Engineer: This site on the RNA polymerase sigma factor SigV, from Erysipelotrichales, mixes oily and aromatic side chains with charged ones. How does a 77-residue minibinder cover the first kind without stranding the second away from water?

Target: MKQRLHPKDLEVYLKANEKRLYRLAYSYMHSDADSKDMLQNAMIKAFTNLPRLKNSEYMDTWFYRILINTCLDQLRRMSRESIYPLEEDTMLQEQEDILLSEELHQLLFTLDPKTRTIILLRYFEDRKLEEISDILSLPLSTVKTRLYKGLKDMRIQMEEYEI

Starting binder: SEAKDEILEIALKNYKKVLKRFGSNPKVSVLEIFKSFVSEAEKLIYALEGGMSLEEAKKIAEEHYKNFVKYFGEKAQ

Folding the sequences together gives this model.
């Protein structure tokens, strides 16, 4: 059995990827405060479960799974309580990063969170469909079906916006 | 199907080329690049479902790529 990864290995990963991970959390939460909360919660879960990670080659996929599920769980809780982030937070963010863009958020807003995740990971993070299937614990065929539907729904939304 | 998967991979590669070439230019809207990609990809998927051959779809994707480079290249000026 390979030795367990050291907490320092996770620390190095997190520091090296801080901006990218924040951008991903923000794409779900659309709030600086909520995004930082999601990252903190995901980091706590990751350090707690680090002994279960067998190979450092899988650390990126493994942490993305933790972070995305943390965000999705929070969105489900917020939906049940009818609590939505205030759009005012977006006016304080960098406008140069498309993942922080209010326009992208509005385009993707109507997609269910898992379909939105598939679009974000495939087209903004350049993840292969097989890796997305692993991250979301969905069959590859389901990932493909959701991807095709997501593209269609976005095109329909773009036509309605232009009217 | 395998045809839809293949055409999406081609469209994605073209999107990445346009994004890499023009996406850092402040005169070019990255969101517009993404919207152009979504529109192309969905239209090609729809055409394949309607009976277009993969080879015809590939030719159209290549023409769209050339047009995107021209369009966004003009925007970058």
């Amino acid at each position: 059995m390979k030795q367990r990864l050291h907490p320092k290995d996770l620390e190095v990963y997190l520091k090296a990827n801080e901006k990218r991970l924040y951008r991903l959390a923000y794409s779900y939460m659309h709030s600086d405060a909520d995004s930082k909360d999601m990252l903190q919660n995901a980091m706590i879960k990751a350090f707690t479960n680090l002994p279960r990670l067998k190979n450092s080659e899988y650390m990126d996929t493994w942490f993305y799974r933790i972070l995305i599920n943390t965000c999705l769980d929070q969105l489900r809780r917020m939906s049940r309580e009818s609590i939505y982030p205030l759009e005012e937070d977006t006016m304080l963010q960098e406008q140069e990063d498309i993942l922080l863009s209010e326009e992208l958020h509005q385009l993707l807003f109507t997609l269910d969170p898992k379909t939105r995740t598939i679009i974000l990971l495939r087209y903004f993070e350049d993840r292969k469909l097989e890796e997305i299937s692993d991250i979301l614990s969905l069959p590859l065929s389901t990932v493909k079906t959701r991807l095709y539907k997501g593209l269609k729904d976005m095109r329909i939304q773009m036509e309605e916006y232009e009217i | 199907s395998e045809a839809k998967d293949e055409i999406l991979e081609i469209a994605l590669k073209n999107y990445k080329k346009v994004l890499k070439r023009f996406g850092s230019n402040p005169k070019v809207s990255v969101l517009e690049i993404f919207k152009s990609f979504v529109s192309e990809a969905e239209k090609l998927i729809y055409a394949l479902e309607g009976g277009m051959s993969l080879e015809e779809a590939k030719k159209i994707a290549e023409e769209h790529y050339k047009n995107f480079v021209k369009y966004f290249g003009e925007k970058a000026q």

Analyst: It lays two helices across the site, and mutations in the binder test their fit. Every structure and binding effect here is a computational prediction, not a measurement.

Engineer: Take V to A at position 30 with F to P at position 37. V30 touches target I98, and F37 target Y123. Does predicted binding rise?

Analyst: No, it falls sharply, and no reliable pose emerges. Proline probably disrupts the second helix, though the two mutations aren't separated.

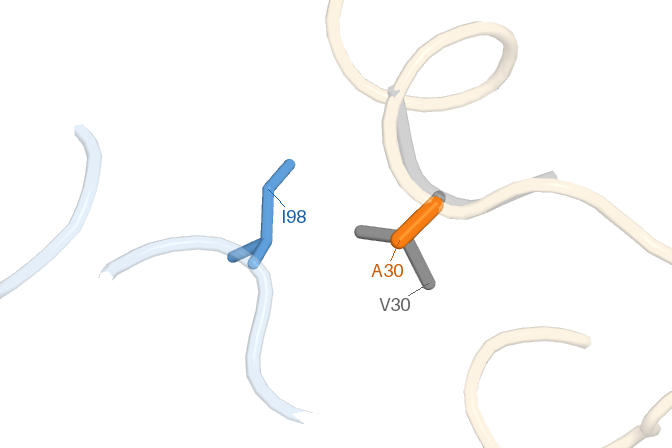
V to A at position 30, overlaid on the earlier pose, with the old side chain gray, the new one orange and target I98 blue. Throughout, dashed lines are the polar contacts of just the one model drawn; some don't hold up in repeat predictions, and the text doesn't count them.

Engineer: Binder L8 touches target L147, Y148 and L151, and K35 touches target M158. Does L to I at position 8 with K to Y at position 35 make a better binder?

Analyst: No, a far poorer one is predicted, with no settled placement. Either isoleucine's branching or the lost charge could be responsible.

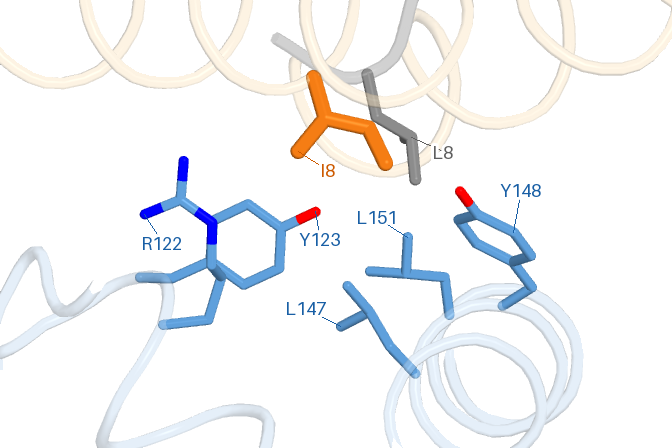
L to I at position 8, with target L147, Y148 and L151.

Engineer: Estimate the effect of L to H at position 31, where leucine rests against target I98, E103 and L104.

Analyst: It likely impairs binding, and the modelled pose becomes uncertain. Polar histidine presumably suits this largely oily patch less well.

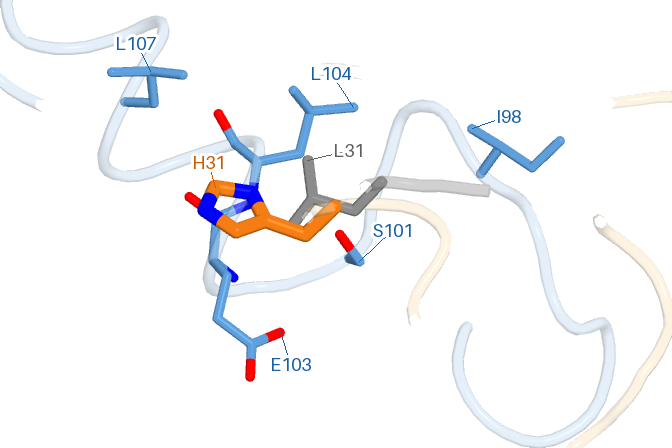
L to H at position 31, with target I98, E103 and L104.

Engineer: Would binding be better or worse after K to A at position 35 alone, trimming the side chain that meets target M158?

Analyst: Much worse, the prediction says, with no dependable pose. Lysine's reach, its charge or both appear to matter.

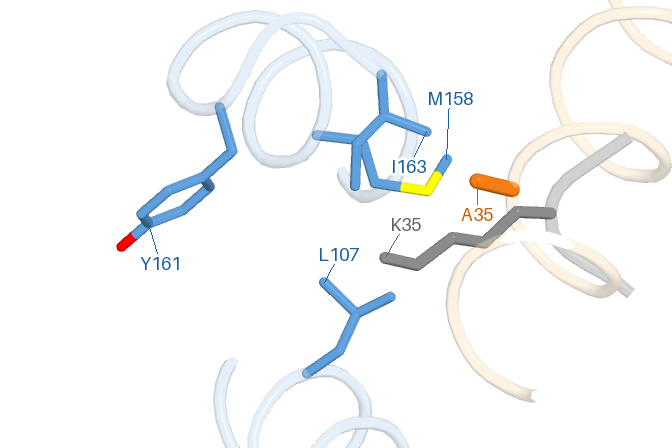
K to A at position 35, with target M158 and Y161.

Engineer: True or false: K to I at position 4, where lysine leans on target Y148, would outperform the start.

Analyst: True, it is predicted to, and becomes the best design so far. Isoleucine keeps that contact and may offer the ring a firmer nonpolar surface.

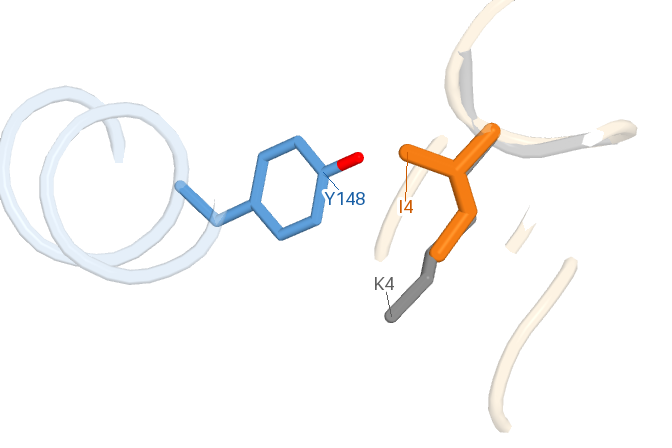
K to I at position 4, with target Y148.

Engineer: In that design, K35 meets target M158 and forms a salt bridge with target E103, while A41 grazes target L151. Does binding rise after K to H at position 35 with A to Q at position 41?

Analyst: No, computed binding falls steeply, leaving the pose unresolved. Short, mostly neutral histidine probably cannot keep the bridge, and glutamine may add crowding.

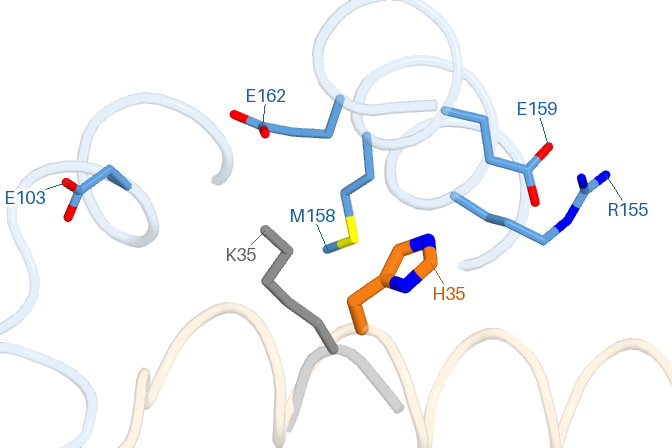
K to H at position 35, with target E103 and M158.

Engineer: Binder E42 touches target L151 and K152 and pairs with target R155, while F68 has no lasting target contact. Is the mutant with E to A at position 42 and F to A at position 68 a better binder?

Analyst: Yes, by prediction, and both carry forward. A42 still touches target K152 and R155, and binder I45 gains contact with target Y148, L151 and K152. A smaller residue may let the helix settle closer, outweighing the lost salt bridge, but neither mutation is isolated.

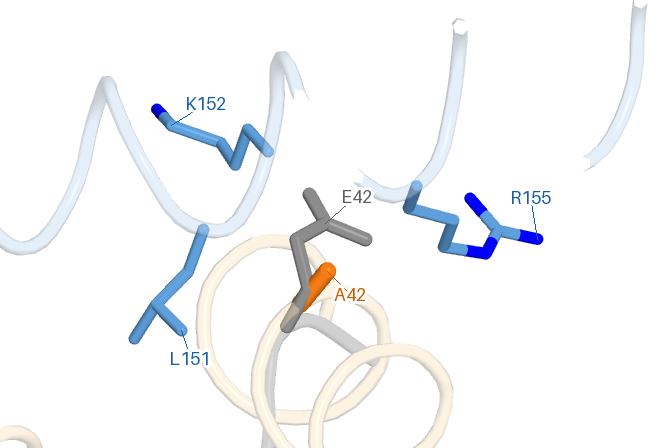
E to A at position 42, with target L151, K152 and R155.

Engineer: Estimate the effect of S to W at position 1 with K to I at position 35. S1 skims target Y148, and K35 holds target E103 and M158.

Analyst: It likely impairs binding severely, and no convincing complex is predicted. Tryptophan may contribute, but an oily side chain seems no substitute for this lysine.

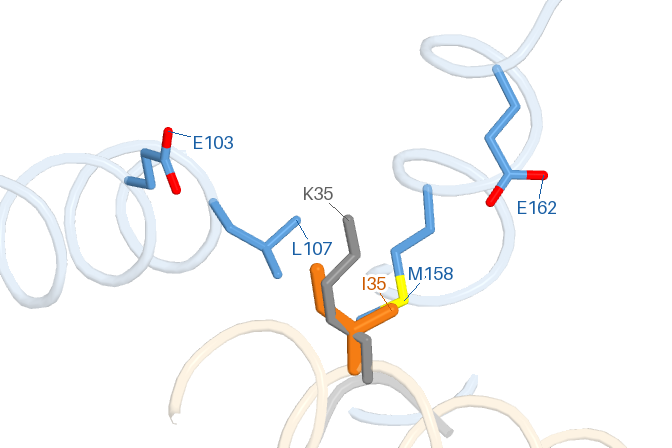
K to I at position 35, with target E103 and M158.

Engineer: Binder F34 nestles among target L104, L107, Y123 and F124, and Y46 touches target K152. Better or worse after F to E at position 34 with Y to F at position 46?

Analyst: Far worse, as modelled. F46 keeps its contact, but E34 hydrogen-bonds to target S101 and retains only L104 of the old partners. Binder V30 and L31 both lose target I98. Placing a charge in an oily pocket is the likely cost.

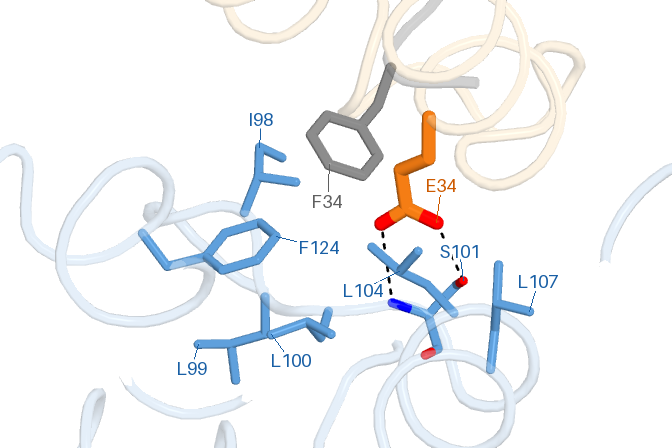
F to E at position 34, with target S101, L104, L107 and F124.

Engineer: True or false: L to D at position 8 with Y to W at position 46 would outperform the best design so far. L8 touches target Y148 and L151, and Y46 target K152.

Analyst: True, it is expected to, and both are kept. D8 forms a salt bridge with target R122 while still touching Y148, and W46 spreads over target K152, R155 and I156. Binder Y15 gains target Y123 as binder F37 loses it. Charge pairing, the broader ring or both could explain the gain.

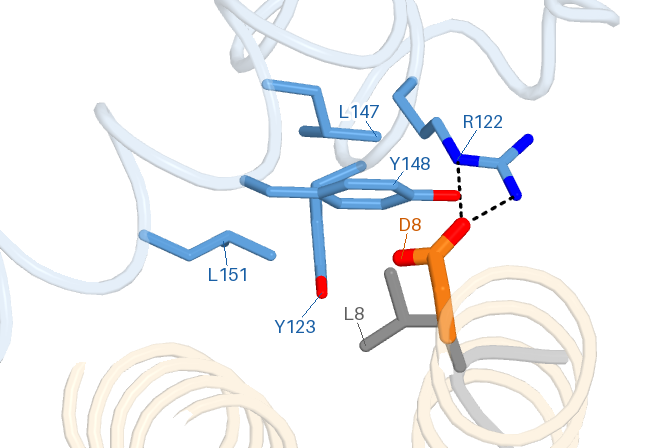
L to D at position 8, with target R122, Y148 and L151.

Engineer: Does binding rise after P to Q at position 26 with Y to M at position 71? P26 sits in a loop without a steady partner, and Y71, on the third helix, touches target I163.

Analyst: No, predicted binding stays flat, so neither is kept. Neither new residue holds the target steadily, suggesting that the tyrosine's contact is dispensable.

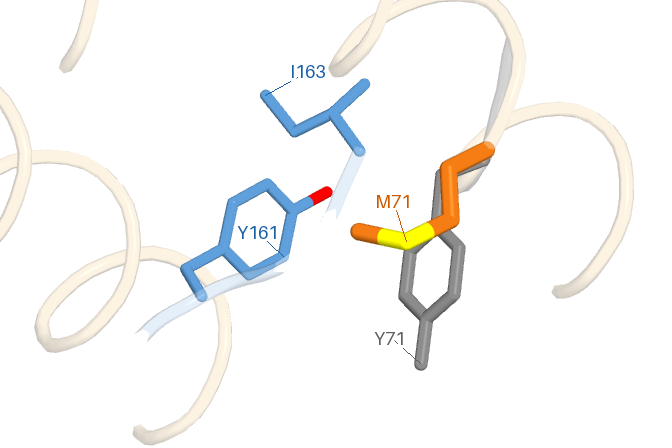
Y to M at position 71, with target Y161 and I163.

Engineer: Binder F34 now contacts target L104, L107, I119, Y123, F124 and M154, while S36 brushes target Y161 and I163. Does F to W at position 34 with S to Y at position 36 make a better binder?

Analyst: No, a poorer one is predicted. W34 misses target L107 and I119, and Y36 finds no stable partner. Tryptophan may be too bulky to seat fully, though the tyrosine could share the blame.

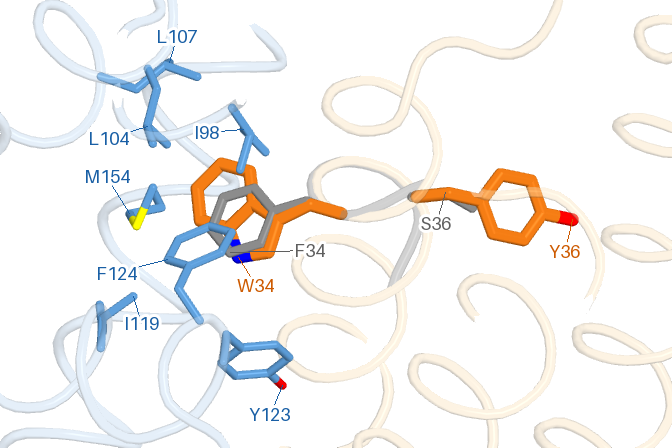
F to W at position 34 and S to Y at position 36, with target L104, L107, I119 and F124.

Engineer: Estimate the effect of E to W at position 9, where glutamate pairs with target R122.

Analyst: It likely maintains binding, as computed, and isn't adopted. W9 only grazes the arginine. Binder D8 may make the lost bridge redundant.

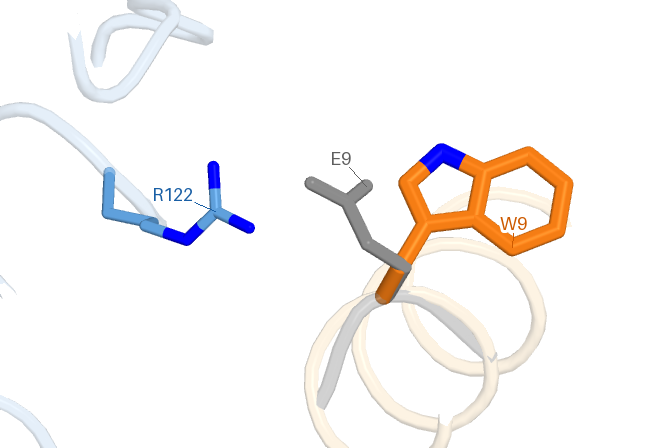
E to W at position 9, with target R122.

Engineer: Binder K43 touches target R155 and pairs with target E162, while W46 covers target K152, R155 and I156. Better or worse after K to R at position 43 with W to D at position 46?

Analyst: Neither, predicted binding is similar, and the best design so far stands. D46 forms salt bridges with target K152 and R155, while R43 loses its bridge and sits near that arginine's like charge. Gains and losses may cancel.

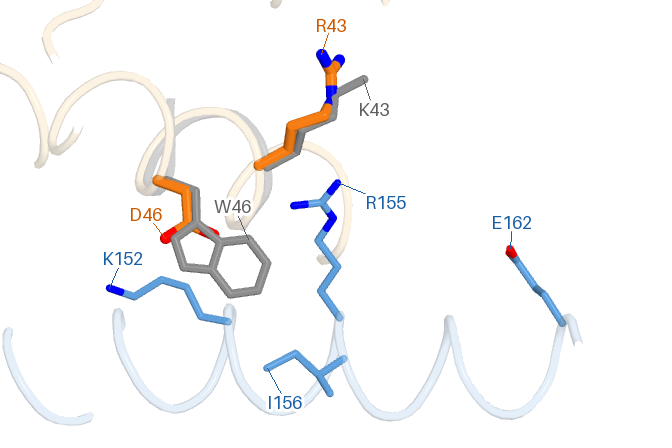
W to D at position 46 and K to R at position 43, with target K152, R155, I156 and E162.

Engineer: True or false: E to Y at position 9 with K to E at position 35 would outperform the best design so far. E9 pairs with target R122, and K35 engages target E103, M158 and Y161.

Analyst: False, it is predicted to underperform badly, with no trustworthy pose. Since position 9 tolerates tryptophan, repulsion between binder E35 and target E103 is the likelier cause.

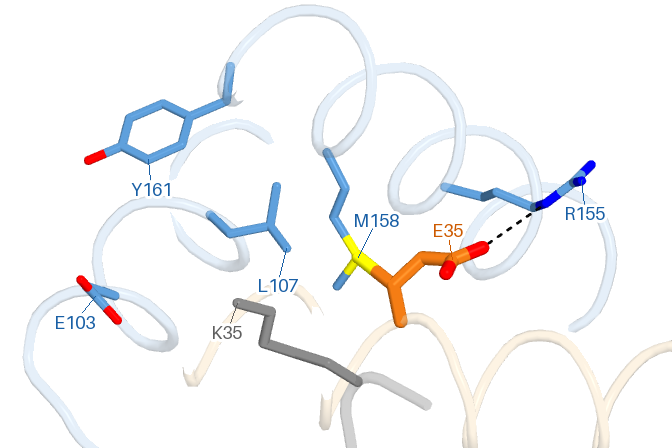
K to E at position 35, with target E103, M158 and Y161.

Engineer: Determine whether binding rises after L to H at position 12, where leucine lies against target R122 and Y123.

Analyst: No, computed binding stays level, and leucine remains. Histidine keeps both contacts and hydrogen-bonds to the arginine's backbone, perhaps just repaying the cost of burying a polar ring.

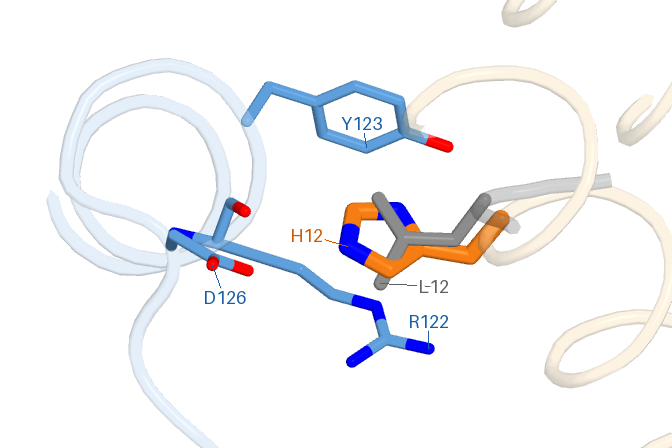
L to H at position 12, with target R122, Y123 and D126.

Engineer: Binder Y15 touches target Y123 and hydrogen-bonds to its backbone, and I45 meets target Y148 and K152. Is the mutant with Y to T at position 15 and I to V at position 45 a better binder?

Analyst: No, it is predicted to be far poorer, without a clear pose. Both side chains shrink and may fall short of their partners, but their shares are unknown.

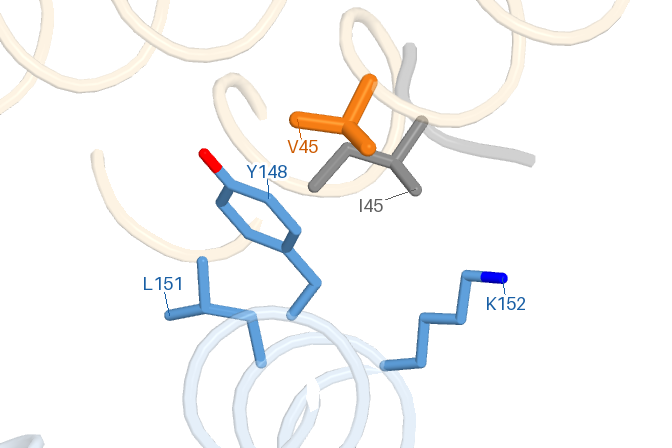
I to V at position 45, with target Y148, L151 and K152.

Engineer: Which design comes out best overall?

Analyst: The one carrying I4, D8, A42, W46 and A68. It is predicted to bind far better than the start, with a confidently modelled interface.

Its sequence: SEAIDEIDEIALKNYKKVLKRFGSNPKVSVLEIFKSFVSEAAKLIWALEGGMSLEEAKKIAEEHYKNAVKYFGEKAQ

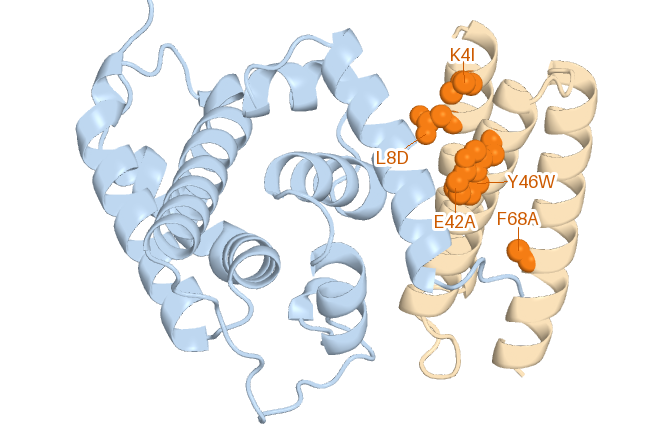
The final complex, with the target pale blue, the binder pale orange and side chains that differ from the start as orange spheres.

Engineer: So what does this target want from a binder?

Analyst: The predictions favor leucine at binder position 31 and phenylalanine at 34 for the oily patch around target L104, beside lysine at 35 to reach target E103 and M158. Every mutant lacking that lysine fares far worse. They also favor isoleucine at 4 against target Y148.

On evidence from paired mutations, they prefer aspartate at 8 near target R122, a small residue at 42, tryptophan at 46 across target K152 and R155, and keeping binder Y15 and I45. Binder positions 9, 12, 26 and 71 look more forgiving. The predictions argue against histidine at 31, negative charge or extra bulk at 34, and proline within the second helix.